Student: One arginine stands out on the target, the transcriptional regulator CymR: it projects from a helix, and acidic side chains from all three of the nanobody's CDR loops converge on it.

The target sequence is MRITQETDYAFRIVSYLAKNEGKVVGASQIAENEGVTKRFTLRILRKLNLAGITDAKRGSKGGYYLKKPKEDITLYDVIVAVDGPIVINRCLQGDDFCTKNKVSEVKNCKFHITLATVQSNIIKMFKNQTIDNFI

The starting nanobody is QVQLQESGGGLVQPGGSLRLSCAASGSISDILDAGWYRQTPGNQRELVATIDIDDKLNYADSLKGRFTISRENAENTVYLQMNSLKPEDTAIYYCKYEINSDSDELYDYWGQGTQVTVSS

Here is the predicted structure of the unmutated complex.
Amino acid sequence: MRITQETDYAFRIVSYLAKNEGKVVGASQIAENEGVTKRFTLRILRKLNLAGITDAKRGSKGGYYLKKPKEDITLYDVIVAVDGPIVINRCLQGDDFCTKNKVSEVKNCKFHITLATVQSNIIKMFKNQTIDNFI
Amino acid sequence: QVQLQESGGGLVQPGGSLRLSCAASGSISDILDAGWYRQTPGNQRELVATIDIDDKLNYADSLKGRFTISRENAENTVYLQMNSLKPEDTAIYYCKYEINSDSDELYDYWGQGTQVTVSS
């Protein structure tokens, strides 16, 4: 598993908005300061908005801002908004992804149990890091 | 600065099909979201379908499978293919564009509306 380019840029965008907390910031300003194209910045801001991390103000003084305090935004929140929940193996994607075992039998699979624990620990590590630690 | 032109509405029998189009013209920098809403007399506009800057599709649950949104980026046009039309689909259909302008201003634009009538 590796952090996608889109998630990496999302961390930059959210951290920039955190540095400018209380201000409304245009997409061109974010893009220029964080070294991301304007279009890619807008695509990421859309995902962040749908996840409730950022919001947009309409009109001539419009732009983007954090919808939550920077102390309440975790790295995991940003990952989920852009790439979805962390899943490290196919058998952890849902009850219908194991080609060998029924749902009740998957819960007894030692590989499934171990990988679920590893995944939970990875998620916990990202949830323990908030955006304000990175500005 | 941005104008929207809907077309493709009209009268159709139940079970029939229509394809709506909405062309955007004017000063367009980035289209953040575009799509269709509909309205019957005495009611608020309701979502039909949208497609955003990331190509994410959003449909009203009751219409999924019958309606398909698509777009043509070279022409700044979105399309709504409406199949298996029912009398309850009778409404005025409005396109909507959400646009980031050249000066980073955020605006919503609405079309004039096009009437779709099923079984009259």

Tutor: That is Arg46, numbering each chain sequentially rather than by an antibody scheme. Its helical region also carries Lys38, Arg39, Leu42, Arg43 and Lys47, and the site extends to Ser28, Tyr64 and a loop from Arg58 to Gly62. The structures and binding effects here all come from computation, with nothing measured. Each trial is compared with the template, the best design so far.

Student: The first trial is E105F, in CDR3, where the glutamate rests against target Ser60. What happens?

Tutor: It is predicted to weaken binding. The ring spreads over target Gly59, Ser60 and Lys61, but binder Tyr107 loses its hydrogen bond to the Ser60 backbone, which may outweigh the added surface.

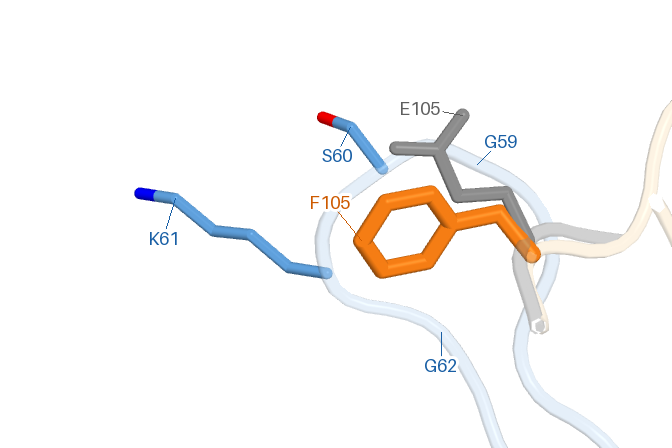
E105F beside target Gly59, Ser60, Lys61 and Gly62, with the old side chain gray, the new one orange and target residues blue. Here and below, any dashes link polar atoms that lie close in one sampled model; the discussion ignores those that don't recur across predictions.

Student: And N100H? This CDR3 asparagine touches target Leu42.

Tutor: It scores below the template. Histidine keeps Leu42 and reaches target Tyr64, while binder Leu106 loses touch with target Gly63. Perhaps the ring nudges the loop out of place.

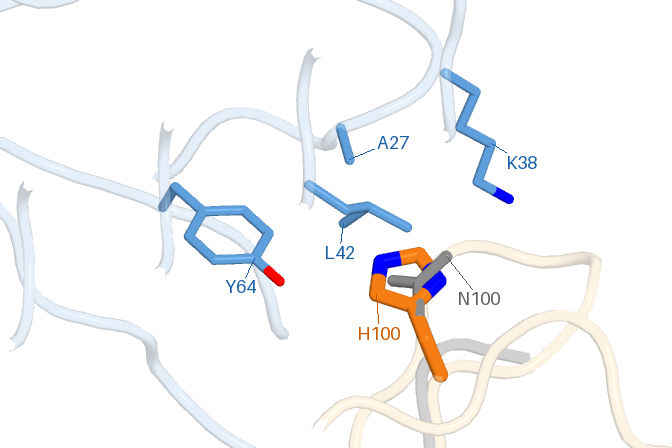
N100H with target Ala27, Lys38, Leu42 and Tyr64.

Student: L32M changes a CDR1 leucine that also lies against target Leu42.

Tutor: The prediction is essentially unchanged, so the template stays. Methionine makes the same contact, and either hydrophobic chain seems to serve.

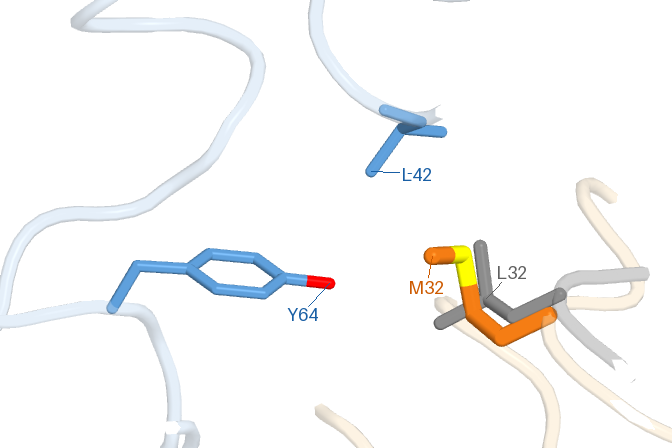
L32M near target Leu42 and Tyr64.

Student: What about D104F? This CDR3 aspartate touches target Gly26, hydrogen-bonds to the backbone and side chain of Ser28, and forms a salt bridge with Lys38.

Tutor: It is predicted to destabilize the complex severely, and no reliable binding arrangement emerges. A bulky ring probably cannot stand in for a small, charged hydrogen-bond acceptor.

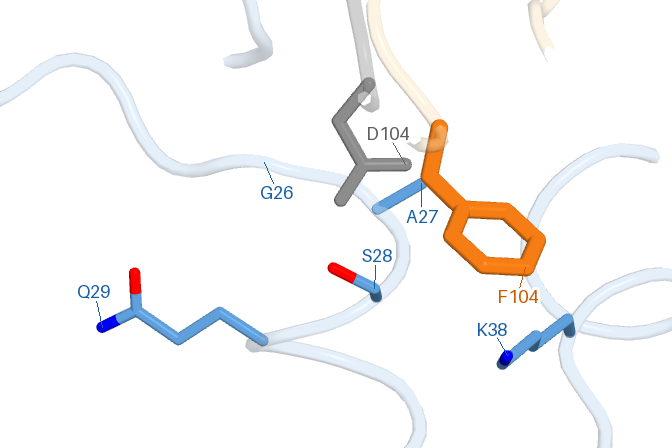
D104F with target Gly26, Ala27, Ser28, Gln29 and Lys38.

Student: Next is D52S+E98T+D104L. Asp52 in CDR2 pairs with target Arg46, Glu98 in CDR3 with Arg46 and Arg58, and Asp104 holds Ser28 and Lys38.

Tutor: This comes out far behind in the prediction, with the nanobody's placement uncertain. Stripping acids from a basic site is the likely cause, though the blame cannot be divided.

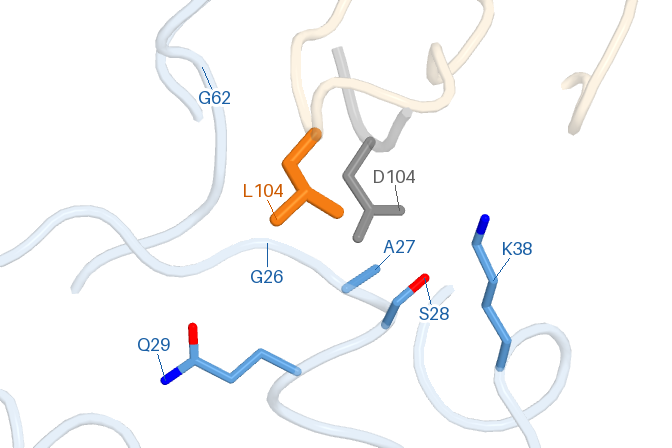
D104L, with the variant overlaid on the earlier design's pose, near target Gly26, Ala27, Ser28, Gln29, Lys38 and Gly62.

Student: How about D52E+D104G+Y107K? Besides those aspartates, it replaces a CDR3 tyrosine that lies on target Gly59 and bonds to the Ser60 backbone.

Tutor: It scores far below the template and yields no dependable complex. Glycine has no side chain to offer Ser28 or Lys38, and lysine brings positive charge to a positive surface, but no single substitution is isolated here.

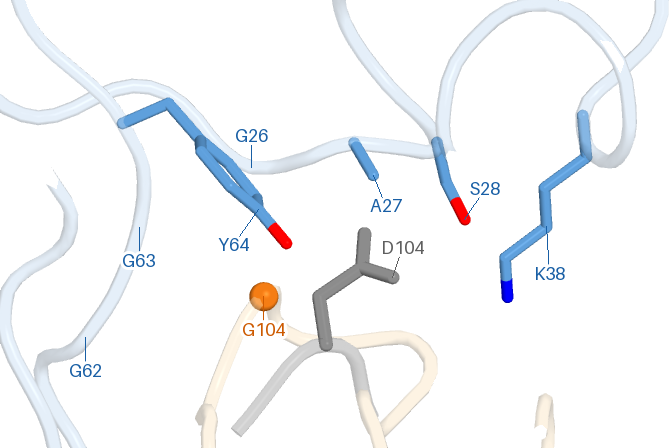
D104G among target Gly26, Ala27, Ser28, Lys38, Gly62, Gly63 and Tyr64.

Student: D104N swaps that same aspartate, the partner of target Ser28 and Lys38, for its amide.

Tutor: Predicted binding weakens sharply. Asparagine keeps the Gly26 contact and the Ser28 hydrogen bonds, and binder Asn100 picks up a hydrogen bond to Lys38, but the salt bridge is gone. With the shape nearly preserved, the charge appears to be what matters.

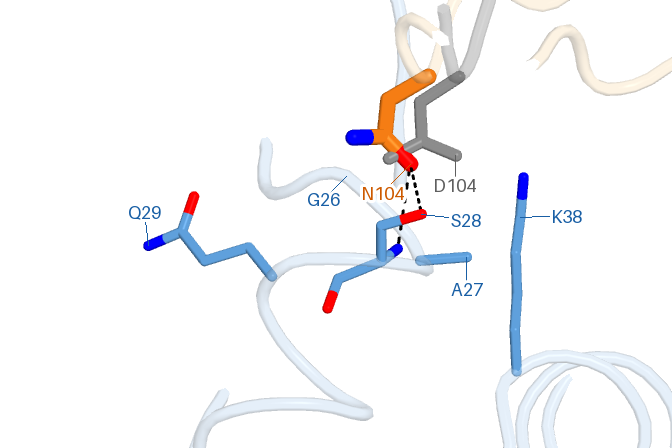
D104N beside target Gly26, Ala27, Ser28, Gln29 and Lys38.

Student: And D52E alone? The aspartate lies against target Arg46 and pairs with its charge.

Tutor: That comes out behind in the prediction. Glutamate keeps the salt bridge but loses the close fit, and binder Asn100 again bonds to target Lys38. Binder Ile53 leaves Arg46, and Asp54 loses its salt bridges to target Arg43 and Lys47. The extra methylene may push CDR2 away from the helix.

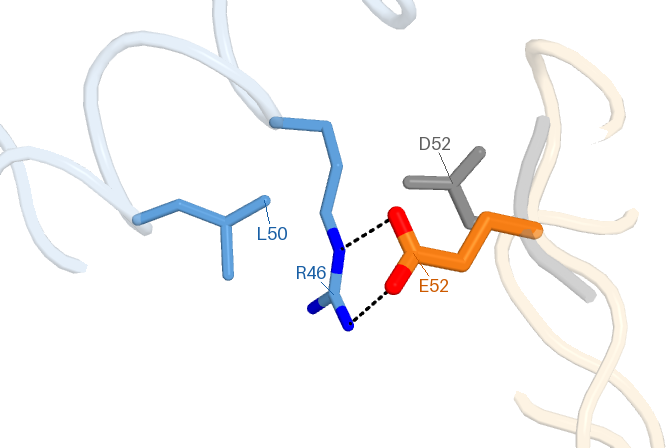
D52E with target Arg46 and Leu50.

Student: Then comes D33L+N100H+E105F. Asp33 in CDR1 forms a salt bridge with target Arg46, Asn100 touches Leu42, and Glu105 touches Ser60.

Tutor: The combination is predicted to strengthen binding and becomes the template. Leu33 only grazes Arg46, His100 contacts Leu42 and now hydrogen-bonds to Tyr64, and Phe105 covers Gly59 and Ser60. Binder Ser29 gains a hydrogen bond to target Lys38, while CDR3 sheds some packing.

N100H and E105F each scored lower alone, but D33L has no solo trial, so the credit stays with the set. Easing the crowd of acids around Arg46 might let the loops settle differently.

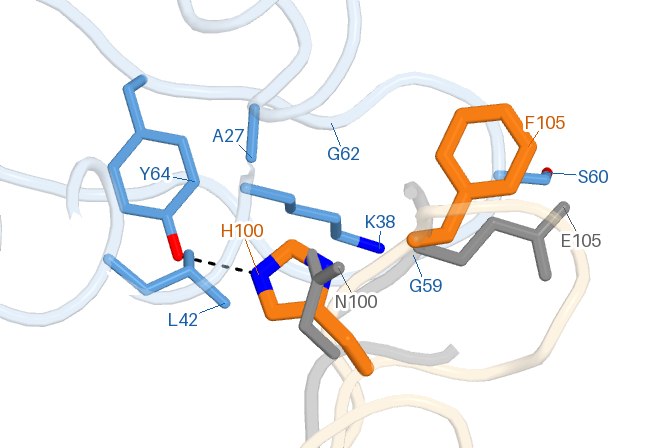
N100H and E105F with target Ala27, Lys38, Leu42, Gly59, Ser60, Gly62 and Tyr64.

Student: What does I53R do? This CDR2 isoleucine sits among target Arg39, Leu42, Arg43 and Arg46.

Tutor: It is predicted to weaken binding greatly, leaving no trustworthy docking. It presumably trades a snug hydrophobic fit for a positive charge amid arginines.

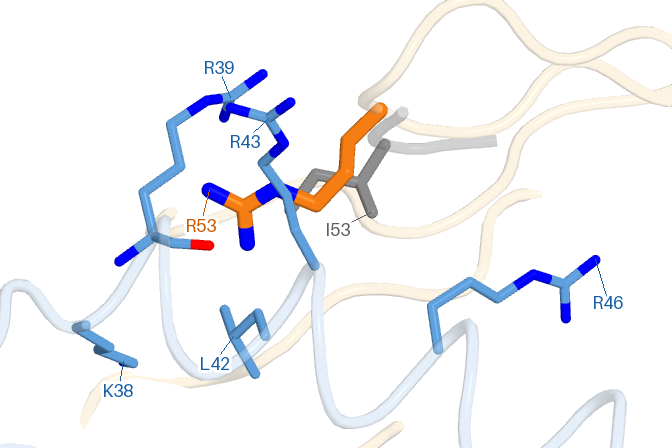
I53R, with the variant overlaid on the earlier design's pose, near target Lys38, Arg39, Leu42, Arg43 and Arg46.

Student: Take D54S+D104S+D108A. Asp54 pairs with target Arg43 and Lys47, Asp104 holds Ala27, Ser28 and Lys38, and Asp108 in CDR3 pairs with Arg58.

Tutor: The variant scores well below the template. Ser54 touches Arg46 and Lys47, Ser104 only brushes its surroundings, and Ala108 has no lasting contact. Target Lys38 exchanges binder Ser29 for His100 and Ser101. The lost salt bridges probably explain the drop, which fits D104N, though the other substitutions may contribute.

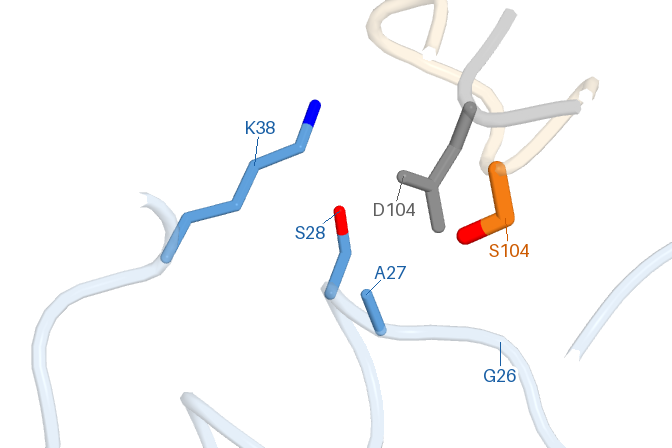
D104S near target Gly26, Ala27, Ser28 and Lys38.

Student: I53D puts an acid where the isoleucine meets target Arg39, Leu42, Arg43 and Arg46.

Tutor: It falls far behind in the prediction, without a credible bound arrangement. Arginine has a hydrocarbon stem as well as a charged tip, and this position seems to need nonpolar contact with the stems.

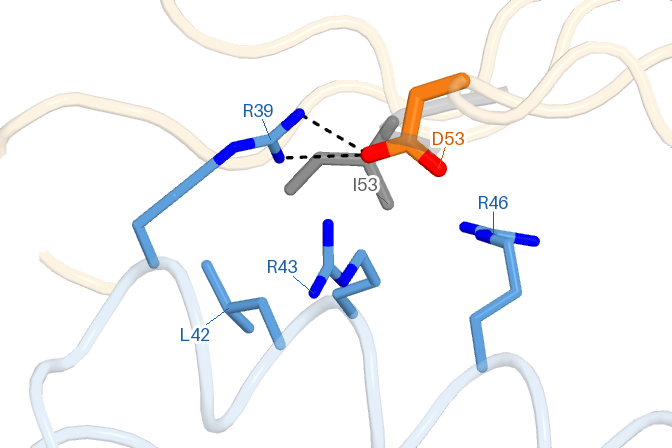
I53D among target Arg39, Leu42, Arg43 and Arg46.

Student: And D54L, replacing the CDR2 aspartate that forms salt bridges with target Arg43 and Lys47?

Tutor: It is predicted to stabilize the complex, and it is carried forward. Leucine lies along Arg43, Arg46 and Lys47, and the backbone of binder Ile53 gains a hydrogen bond to Arg43. Binder His100 also reaches target Lys38, although Asp30 loses its salt bridge to target Arg39. Exposed salt bridges compete with water, so covering these stems may be worth more.

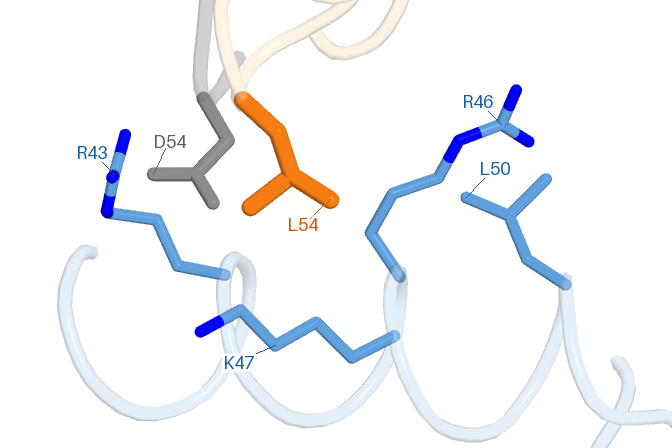
D54L with target Arg43, Arg46, Lys47 and Leu50.

Student: L32M returns on this template, where the leucine still touches target Leu42.

Tutor: This time it scores above the template and takes its place. Methionine still contacts only Leu42. Elsewhere, binder Asp30 regains target Arg39 and Asp108 settles against target Arg58, while His100 leaves Lys38. The local contact doesn't explain the gain; the flexible chain may suit the altered surroundings.

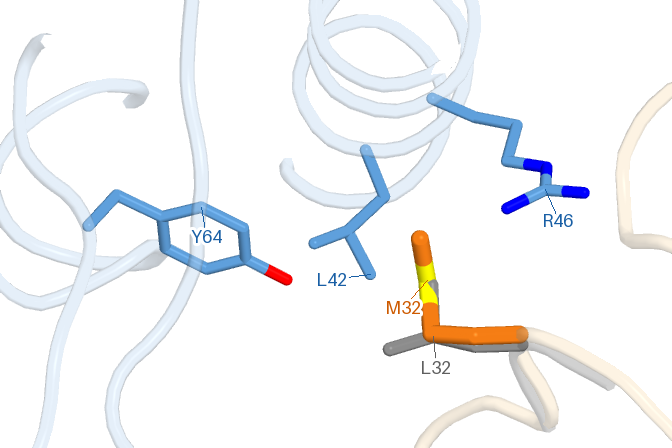
L32M near target Leu42, Arg46 and Tyr64.

Student: What of H100W? The histidine touches target Leu42 and hydrogen-bonds to Tyr64.

Tutor: The complex is predicted to be much less stable. Tryptophan keeps those contacts, but binder Asp104 loses its bond to the target's Ala27 backbone, and Asp108 fits less closely against Arg58. The larger ring may displace CDR3.

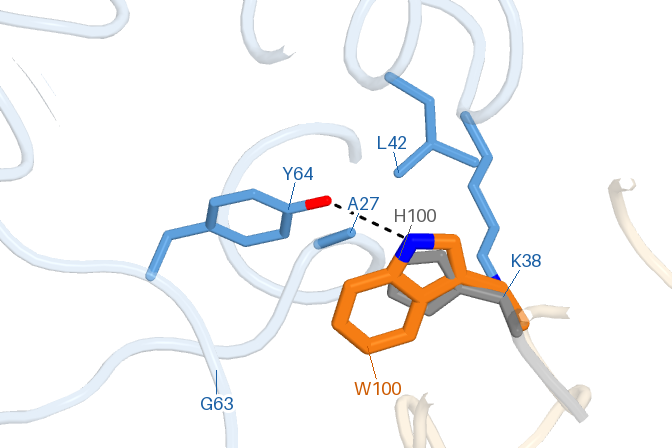
H100W with target Ala27, Lys38, Leu42, Gly63 and Tyr64.

Student: And I53E? The isoleucine now lies against target Arg39, Arg43 and Arg46, with its backbone bonded to Arg43.

Tutor: It scores far lower. Glutamate merely skims Leu42, Arg43 and Arg46, and the hydrogen bonds from binder Ser29 to target Lys38 and from Asp104 to Ala27 vanish. As with arginine and aspartate, a charged chain seems unable to replace the hydrophobic fit.

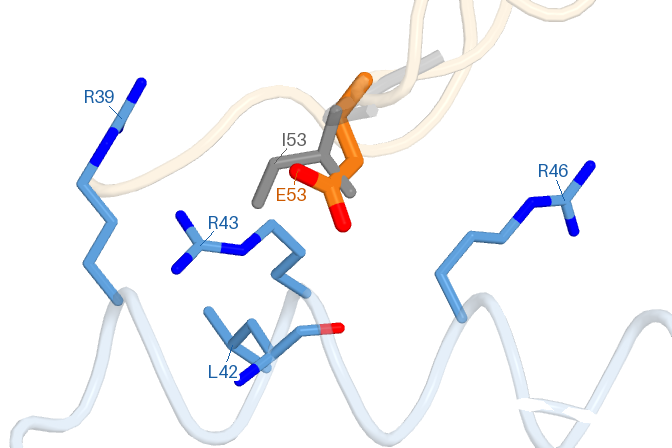
I53E beside target Arg39, Leu42, Arg43 and Arg46.

Student: H100F puts a phenyl ring in place of the histidine at target Leu42 and Tyr64.

Tutor: It is predicted to weaken binding heavily, and the nanobody finds no convincing position. Phenylalanine cannot hydrogen-bond to Tyr64, but tryptophan can and also scored far lower, so size probably matters alongside polarity.

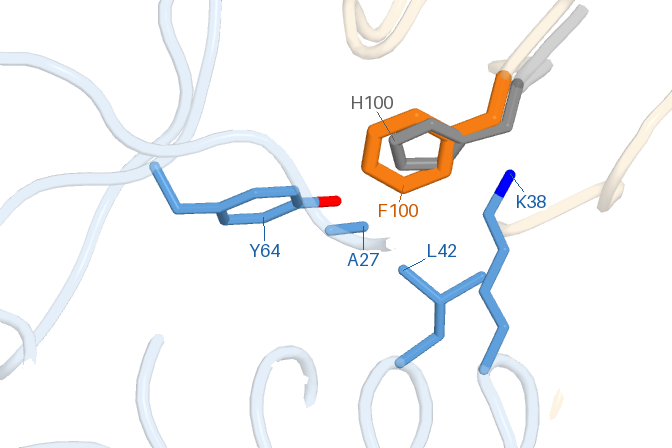
H100F, with the variant overlaid on the earlier design's pose, near target Ala27, Lys38, Leu42 and Tyr64.

Student: Which design is best overall?

Tutor: The one carrying L32M+D33L+D54L+N100H+E105F. It comes out far ahead of the start in the prediction, with a confidently modelled interface.

Its sequence is QVQLQESGGGLVQPGGSLRLSCAASGSISDIMLAGWYRQTPGNQRELVATIDILDKLNYADSLKGRFTISRENAENTVYLQMNSLKPEDTAIYYCKYEIHSDSDFLYDYWGQGTQVTVSS

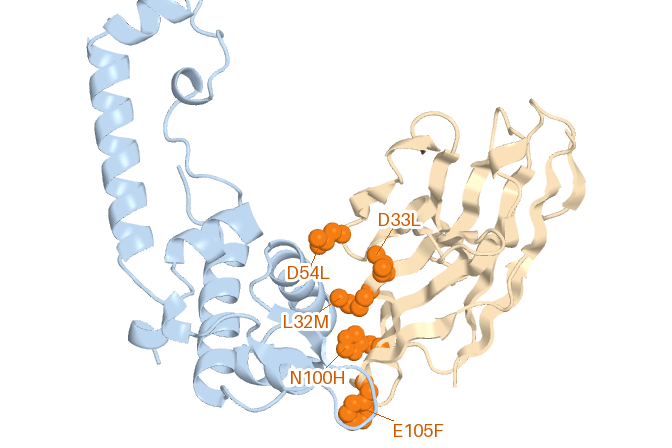
The whole final complex, with the target pale blue, the binder pale orange and side chains that differ from the start as orange spheres.

Student: So what does this target want from a binder?

Tutor: The predictions favor precisely placed acids combined with hydrophobic cover for its basic side chains. Binder position 104 wants aspartate for target Ser28 and Lys38, and position 52 prefers aspartate to glutamate at Arg46. Binder Asp30 meets Arg39, and Glu98 and Asp108 meet Arg58, though none is varied alone.

Hydrophobic Ile53 and Leu54 suit the stems of target Arg43 and Arg46. Binder Met32 and a compact, polar His100 cover target Leu42, with the histidine bonding to Tyr64, while binder residues 105 to 107 follow the loop at Gly59. His100 and Phe105 are favored only in combination with each other and Leu33.

The predictions argue against neutralizing position 104, lengthening 52, putting either charge at 53, or placing phenylalanine or tryptophan at 100.